Scientist: The target is the sulfur carrier subunit of molybdopterin synthase: MTTIRVVLPAPLRTMVGLEREVDVTVQGEVTQRAVLDVLEREYPALLGTIRGRADGRRRAFIRFFACEEDLSHEDPDAPLPEAVVAGREPYIVLGAMAGG

The starting nanobody, numbered sequentially along its chain, is: QVQLVESGGGLVQAGDSLRVSCAGSGFTFSTYELGWFRQAPGKEREFVASIDDRGSTSYADSVRGRFTISRDNAESMMYLQMNSLKPEDTAVYYCAAVDYRIYRELGYEPLQYWGQGTQVTVSS

This is the structural model for those sequences.
Amino acid sequence: MTTIRVVLPAPLRTMVGLEREVDVTVQGEVTQRAVLDVLEREYPALLGTIRGRADGRRRAFIRFFACEEDLSHEDPDAPLPEAVVAGREPYIVLGAMAGG
Amino acid sequence: QVQLVESGGGLVQAGDSLRVSCAGSGFTFSTYELGWFRQAPGKEREFVASIDDRGSTSYADSVRGRFTISRDNAESMMYLQMNSLKPEDTAVYYCAAVDYRIYRELGYEPLQYWGQGTQVTVSS
Repeated sequence: MTTIRVVLPAPLRTMVGLEREVDVTVQGEVTQRAVLDVLEREYPALLGTIRGRADGRRRAFIRFFACEEDLSHEDPDAPLPEAVVAGREPYIVLGAMAGG
Repeated sequence: QVQLVESGGGLVQAGDSLRVSCAGSGFTFSTYELGWFRQAPGKEREFVASIDDRGSTSYADSVRGRFTISRDNAESMMYLQMNSLKPEDTAVYYCAAVDYRIYRELGYEPLQYWGQGTQVTVSS
């Protein structure tokens, strides 16, 4: 079991009642997909806000960062950086939320 | 200073095609995610299409198959080709650009920039 620190954009934090990072516990290999799957399972209100419900694809204007690198175009099943797995750096979901 | 300026709007008949353009200045165009939004009178602004820095595109269901977004990074231009236009496509069309490079300094809120809009009117 591995605990991953996840940062959400402010509108999504407000939606789920969080004021800081959220911890996500992943079984097995730690990947972007695994983190997002657990996050959406633990916080169902987030379904469809980060990835499309039907296709599971990253939504427009959503980005994934870790260790100051944009991971949005990386293989979602590749292992996350060691610093993220160790809890030294967060996995960041970043969004430009249009509208107002 | 980042600026976005739309052009190419106008009055057309249902079934016609129209291309709107967005000229960007004051930034490195190739590193931004770009998009088109539209706002009809009395309605909220809605997403139309996006194209990211790798060329991956997304479309609203209402325009998929009829509209095509593209970018020309060398000329700092983004385009929206609109085919098979319908009266319900009537709106002010806005281009947008989003910069993710300084997210930590802005509290995980990326900078976003908007043009002033161009009117597209589709008559029956």

How does it sit?

Colleague: Every structure and binding outcome here is computed, and none is measured. The nanobody surrounds target Phe61 with Glu33, Phe37, Phe47, Ser50, Val98 and Tyr100. Its Glu33 and Asp53 form salt bridges with target Arg63, while CDR3 covers a strand surface including target Phe65, Ile92 and Leu94. This design is our first template, and any mutant that outranks the template replaces it.

Scientist: What happens with aspartate 52 to tyrosine and aspartate 53 to arginine, both in CDR2?

Colleague: The mutant comes out far behind in the prediction, with no reliable docking position. Asp52 only grazes the target, but Asp53 pairs with target Arg63, so a positive charge there plausibly brings repulsion.

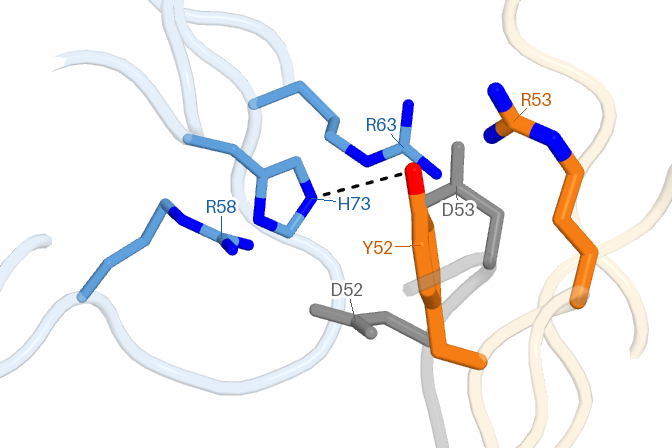
Aspartate 52 to tyrosine and aspartate 53 to arginine near target Arg58, Arg63 and His73, with old side chains gray, new ones orange and target residues blue. In every panel, a dashed line is a polar contact in that particular model; a bond that most other predictions lack is treated as absent in the text.

Scientist: And aspartate 52 to serine, with proline 110 to tryptophan in CDR3?

Colleague: It scores far below the template, and its placement is again uncertain. Pro110 rests against target Gly95 and Ala96, where tryptophan may be too bulky, though the serine could also contribute.

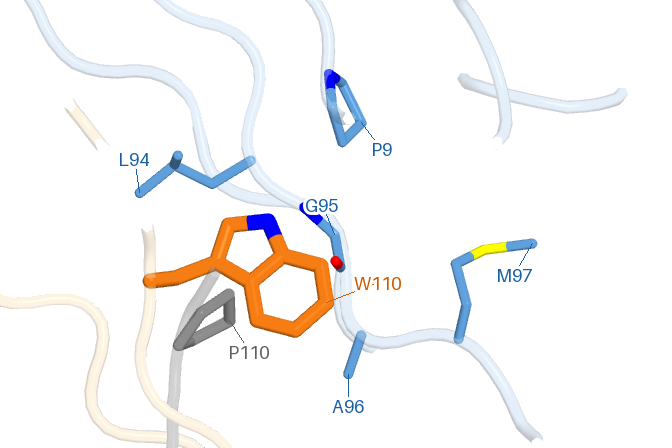
Proline 110 to tryptophan beside target Leu94, Gly95 and Ala96.

Scientist: What about aspartate 53 to glutamate and arginine 54 to histidine?

Colleague: This is a better predicted binder and becomes the template. Glu53 keeps the salt bridge to target Arg63, despite lying near the similarly charged target Asp70, and His54 takes over the contact with target His73. Glutamate's longer reach may help, but the contacts hardly explain the gain.

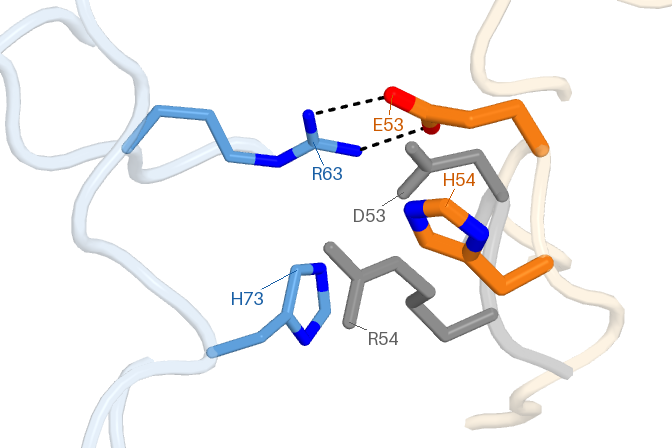
Aspartate 53 to glutamate and arginine 54 to histidine near target Arg63 and His73.

Scientist: Suppose we take glutamate 53 to aspartate, and glutamine 112 to tyrosine in CDR3.

Colleague: That is computed to be strongly unfavorable. Asp53 still bridges to target Arg63, and Tyr112 hydrogen-bonds to the backbone of target Ala96 and touches target Met97. However, the binder's Val98 and Pro110 lose target Ala96, so the ring may gain its contacts at its neighbors' expense.

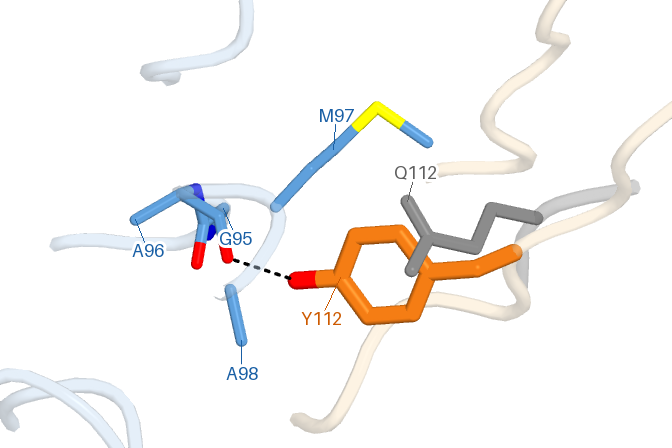
Glutamine 112 to tyrosine beside target Ala96 and Met97.

Scientist: How about glycine 35 to leucine in CDR1, with tyrosine 100 to isoleucine in CDR3?

Colleague: The pair is predicted to impair binding severely, leaving no dependable bound arrangement. Tyr100 lies against target Phe61, Arg63 and Phe65, which a branched side chain may cover poorly. Gly35 just brushes target Phe61, so leucine could crowd that ring.

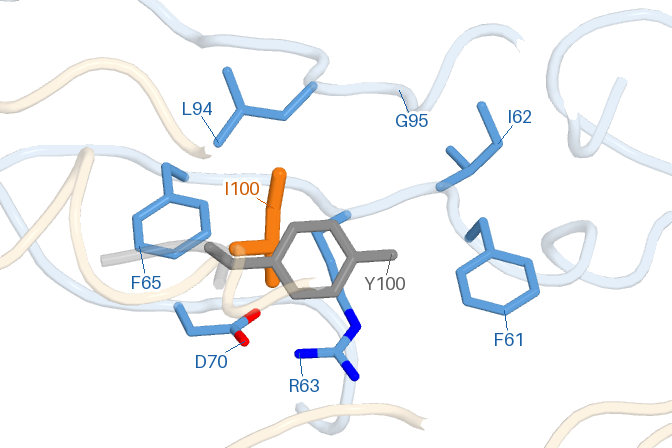
Tyrosine 100 to isoleucine, laid onto the earlier design's pose, near target Phe61, Arg63 and Phe65.

Scientist: Further along CDR3, glycine 107 to proline and tyrosine 108 to histidine?

Colleague: That mutant scores below the template. Gly107's backbone hydrogen bond to target Ala10 disappears, and proline has no amide hydrogen to donate. Tyr108 covers target Val7, Ile92 and Leu94, whereas the smaller, more polar histidine only skims the last of these.

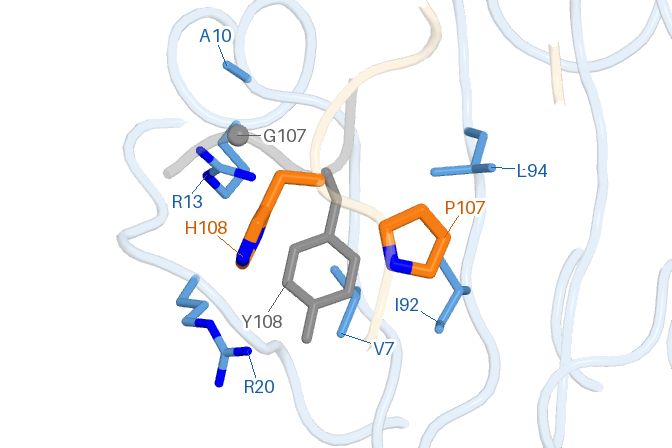
Glycine 107 to proline and tyrosine 108 to histidine near target Val7, Ala10, Ile92 and Leu94.

Scientist: What do tyrosine 100 to phenylalanine and leucine 106 to arginine do in that loop?

Colleague: They come out ahead in the prediction, and both enter the template. Phe100 gives up tyrosine's hydrogen bond to the backbone of target Phe61, but keeps its packing and adds target Leu94, Gly95 and Ala96. A nonpolar ring may settle better there. Neither residue at 106 holds a steady target contact, though arginine could act indirectly.

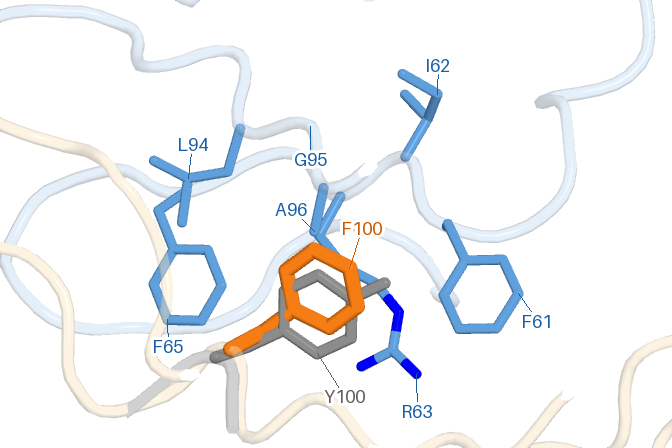
Tyrosine 100 to phenylalanine among target Phe61, Arg63, Phe65 and Leu94.

Scientist: And aspartate 52 to asparagine, with glutamate 109 to leucine in CDR3?

Colleague: It is a much poorer predicted binder. Both original residues touch the target only lightly. Leu109 loses a faint contact with target Ala10, and the binder's Tyr103 leaves target Phe65. Removing two negative charges may matter against this arginine-bearing face, but the contacts say little about so large a drop.

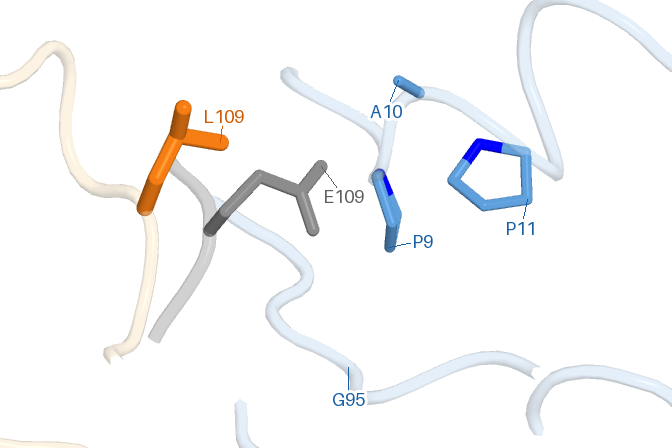
Glutamate 109 to leucine near target Pro9, Ala10 and Pro11.

Scientist: What of phenylalanine 100 to tyrosine and tyrosine 103 to glutamate, both in CDR3?

Colleague: The swaps are computed to be unfavorable. Tyr100 regains its hydrogen bond but covers less of the target. Glu103 abandons target Phe65 and Leu94, a greasy patch ill suited to charge. The binder's Ile102 moves onto that patch, apparently without making up the loss.

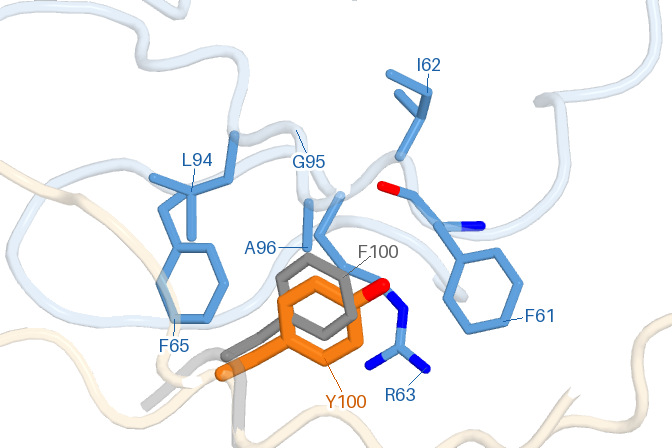
Phenylalanine 100 to tyrosine near target Phe61, Arg63, Phe65 and Leu94.

Scientist: Take glutamate 33 to lysine in CDR1, together with glutamate 53 to aspartate.

Colleague: The prediction puts it far behind. Lys33 still touches target Phe61 and finds a backbone hydrogen bond at target Ala60, but its positive charge sits near target Arg58 and Arg63. Asp53 loses steady contact too, so both salt bridges to that Arg63 are gone.

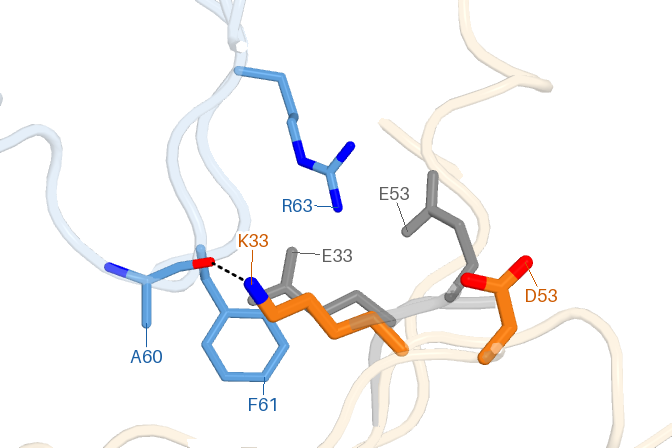
Glutamate 33 to lysine and glutamate 53 to aspartate near target Ala60, Phe61 and Arg63.

Scientist: How do aspartate 52 to glutamate and, in CDR3, arginine 104 to glutamate fare?

Colleague: The mutant scores about level with the template, which stays. Glu52 goes beyond aspartate's glancing contacts, forming a salt bridge with target Arg58 and a hydrogen bond with target His73. Glu104 loses arginine's salt bridge to target Glu68. The gain and loss may cancel.

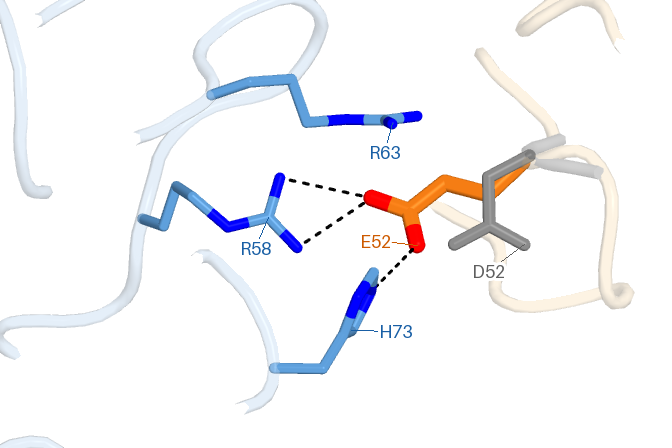
Aspartate 52 to glutamate near target Arg58, Arg63 and His73.

Scientist: And tyrosine 32 to leucine in CDR1, with histidine 54 to arginine?

Colleague: These are predicted to improve binding, and the template takes both. Arg54 lies against target His73, which His54 by now barely reaches. Position 32 has no steady target contact either way. The binder's Ala96, Val98 and Gln112 also pick up target Met97, as its Arg45 and Trp114 release target Ala98. Which swap helps is unresolved.

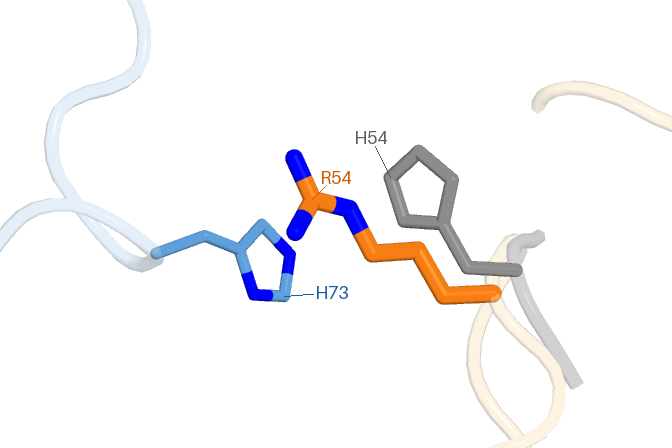
Histidine 54 to arginine beside target His73.

Scientist: What about glutamate 33 to leucine and glutamate 53 to glutamine?

Colleague: That scores far below the template. Leu33 keeps contact with target Phe61 but cannot hydrogen-bond through its side chain, and neutral Gln53 only grazes target Arg63. Losing both salt bridges is a likely cause, and packing around target Met97 thins as well.

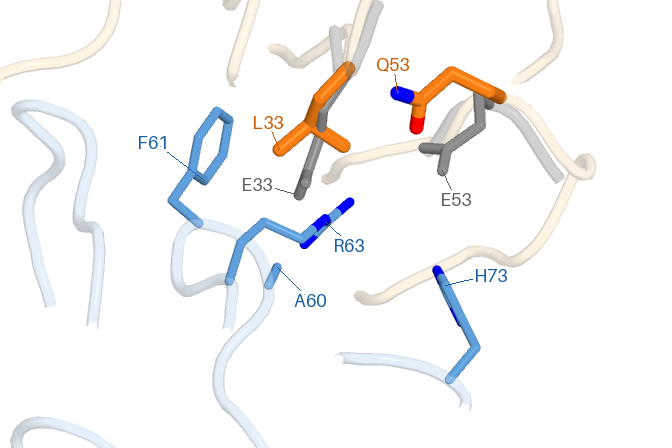
Glutamate 33 to leucine and glutamate 53 to glutamine near target Phe61 and Arg63.

Scientist: Then glutamate 33 to isoleucine, with tyrosine 108 to histidine?

Colleague: The result is a far poorer predicted binder. Ile33 touches target Phe61 and Arg63 without glutamate's hydrogen bond or charge pairing. His108 loses target Val7, Arg20 and Ile92 and barely meets target Leu94. Two separate parts of the interface appear to weaken together.

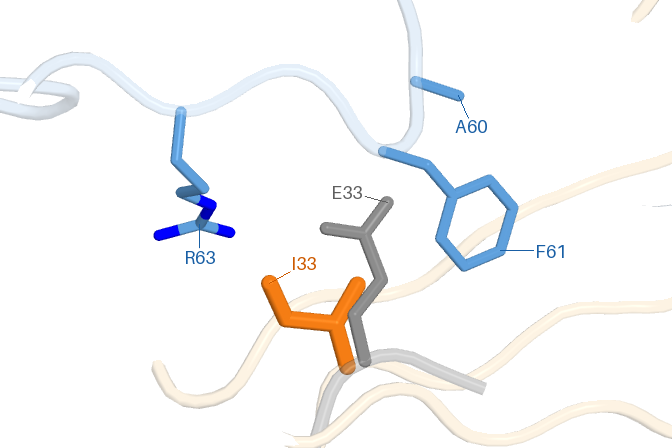
Glutamate 33 to isoleucine near target Ala60, Phe61 and Arg63.

Scientist: How about glycine 35 to proline and glutamine 112 to serine?

Colleague: They are computed to be highly unfavorable. Pro35 presses on target Phe61, while the binder's Val98 loses that ring and its Phe47 loses target Ala60. This suggests that filling the space at 35 disturbs the pocket. The shorter Ser112 also keeps little of glutamine's contact with target Met97.

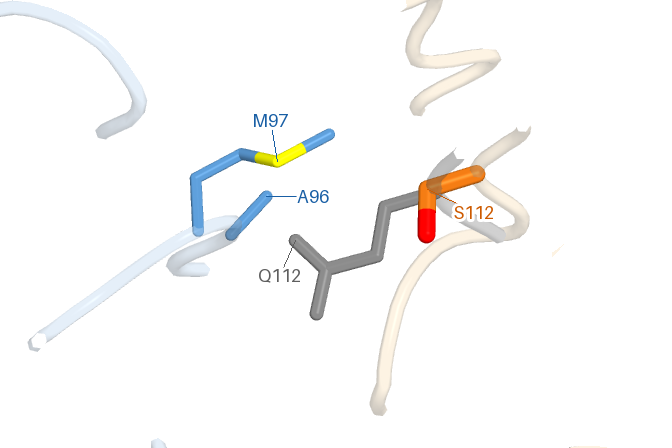
Glutamine 112 to serine near target Ala96 and Met97.

Scientist: And glutamate 33 to phenylalanine, with arginine 54 to lysine?

Colleague: This one comes out far behind in the prediction. Lys54 preserves the contact with target His73. Phe33 lies against target Ala60 and Phe61 but forfeits the salt bridge and hydrogen bond. Every replacement at 33 loses that bridge, which points to a need for the acid, although each comes with a second swap.

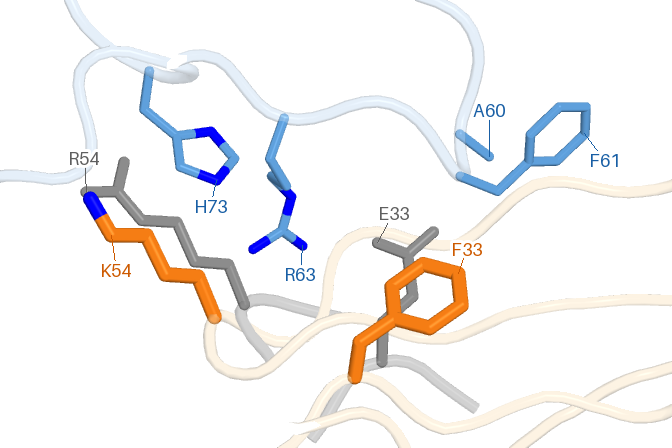
Glutamate 33 to phenylalanine and arginine 54 to lysine near target Phe61, Arg63 and His73.

Scientist: Within CDR3, what of valine 98 to leucine and tyrosine 103 to phenylalanine?

Colleague: They are predicted to impair binding sharply. Leu98 keeps target Phe61 and Met97 but loses target Ala96. Phe103 retains tyrosine's contacts with target Phe65 and Leu94, while the binder's Tyr108 slips off that leucine. The fit may be tight, but these modest shifts don't fully explain the drop.

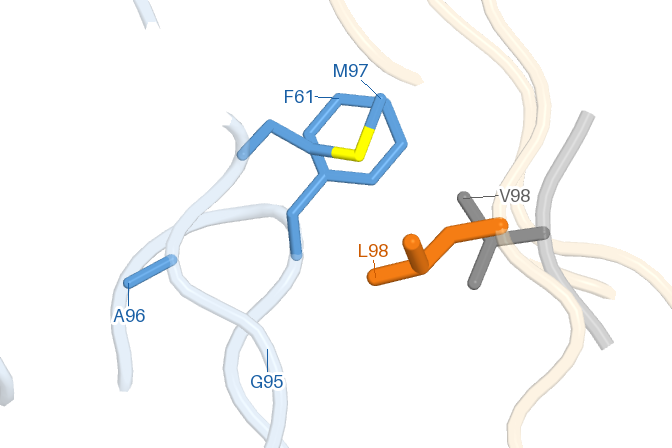
Valine 98 to leucine near target Phe61, Ala96 and Met97.

Scientist: What about phenylalanine 100 to tyrosine with glutamine 112 to aspartate?

Colleague: The mutant scores below the template. Asp112 still touches target Met97, though a charge may suit that neighbor poorly. Tyr100 recovers its hydrogen bond but loses target Ala96, and Tyr108 loses target Leu94. Both returns to tyrosine fall behind, which fits a preference for phenylalanine without isolating it.

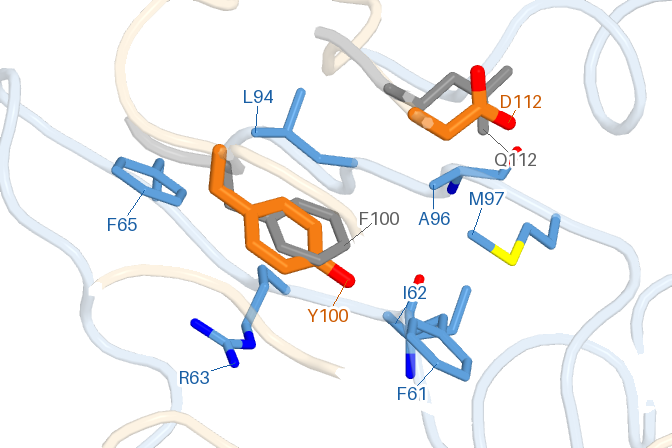
Phenylalanine 100 to tyrosine and glutamine 112 to aspartate near target Phe61, Leu94, Ala96 and Met97.

Scientist: And phenylalanine 100 to glutamine, with tyrosine 108 to glycine?

Colleague: Predicted binding is greatly impaired. Gln100 keeps only target Arg63 of the ring's partners, and Gly108 has no steady target contact. Removing both rings probably leaves much of the hydrophobic surface uncovered.

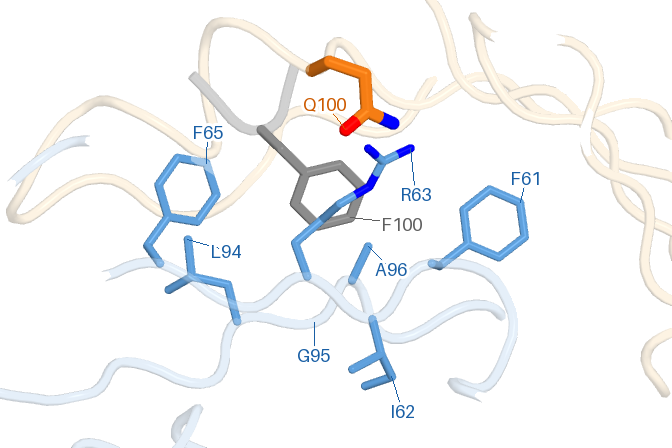
Phenylalanine 100 to glutamine near target Phe61, Arg63, Phe65 and Leu94.

Scientist: Which design is best overall?

Colleague: The template carrying tyrosine 32 to leucine, aspartate 53 to glutamate, tyrosine 100 to phenylalanine and leucine 106 to arginine, with Arg54 restored. It scores far above the start, with a confidently predicted interface: QVQLVESGGGLVQAGDSLRVSCAGSGFTFSTLELGWFRQAPGKEREFVASIDERGSTSYADSVRGRFTISRDNAESMMYLQMNSLKPEDTAVYYCAAVDFRIYRERGYEPLQYWGQGTQVTVSS

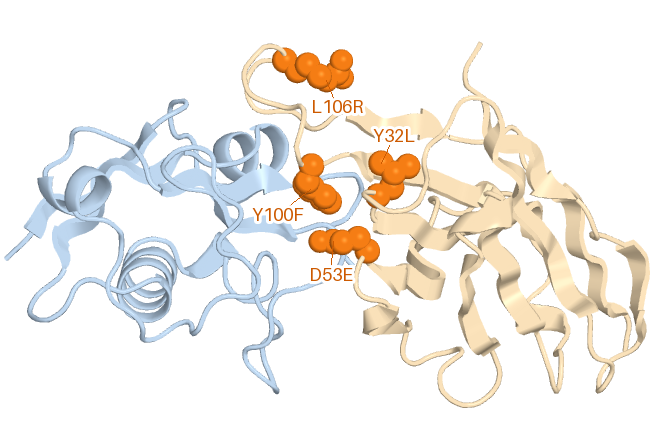
The final complex, with the target pale blue, the binder pale orange and side chains that differ from the start as orange spheres.

Scientist: So what does this target want from a binder?

Colleague: The predictions favor acids at binder positions 33 and 53 to pair with target Arg63, and a snug pocket for target Phe61 lined by Phe37, Phe47, Ser50 and Val98, with Gly35 leaving room. They favor rings across the hydrophobic strands: Phe100 centrally, Tyr103 on target Phe65 and Leu94, and Tyr108 on target Val7 and Ile92. At the edges, the best design sets Arg54 against target His73, Pro110 against target Gly95 and Gln112 against target Met97.

They disfavor neutral or positive residues at 33 and 53, extra bulk at 35, 98, 110 or 112, and smaller or charged replacements for the CDR3 rings. Because the swaps come in pairs, the overall pattern is firmer than the case for any single residue.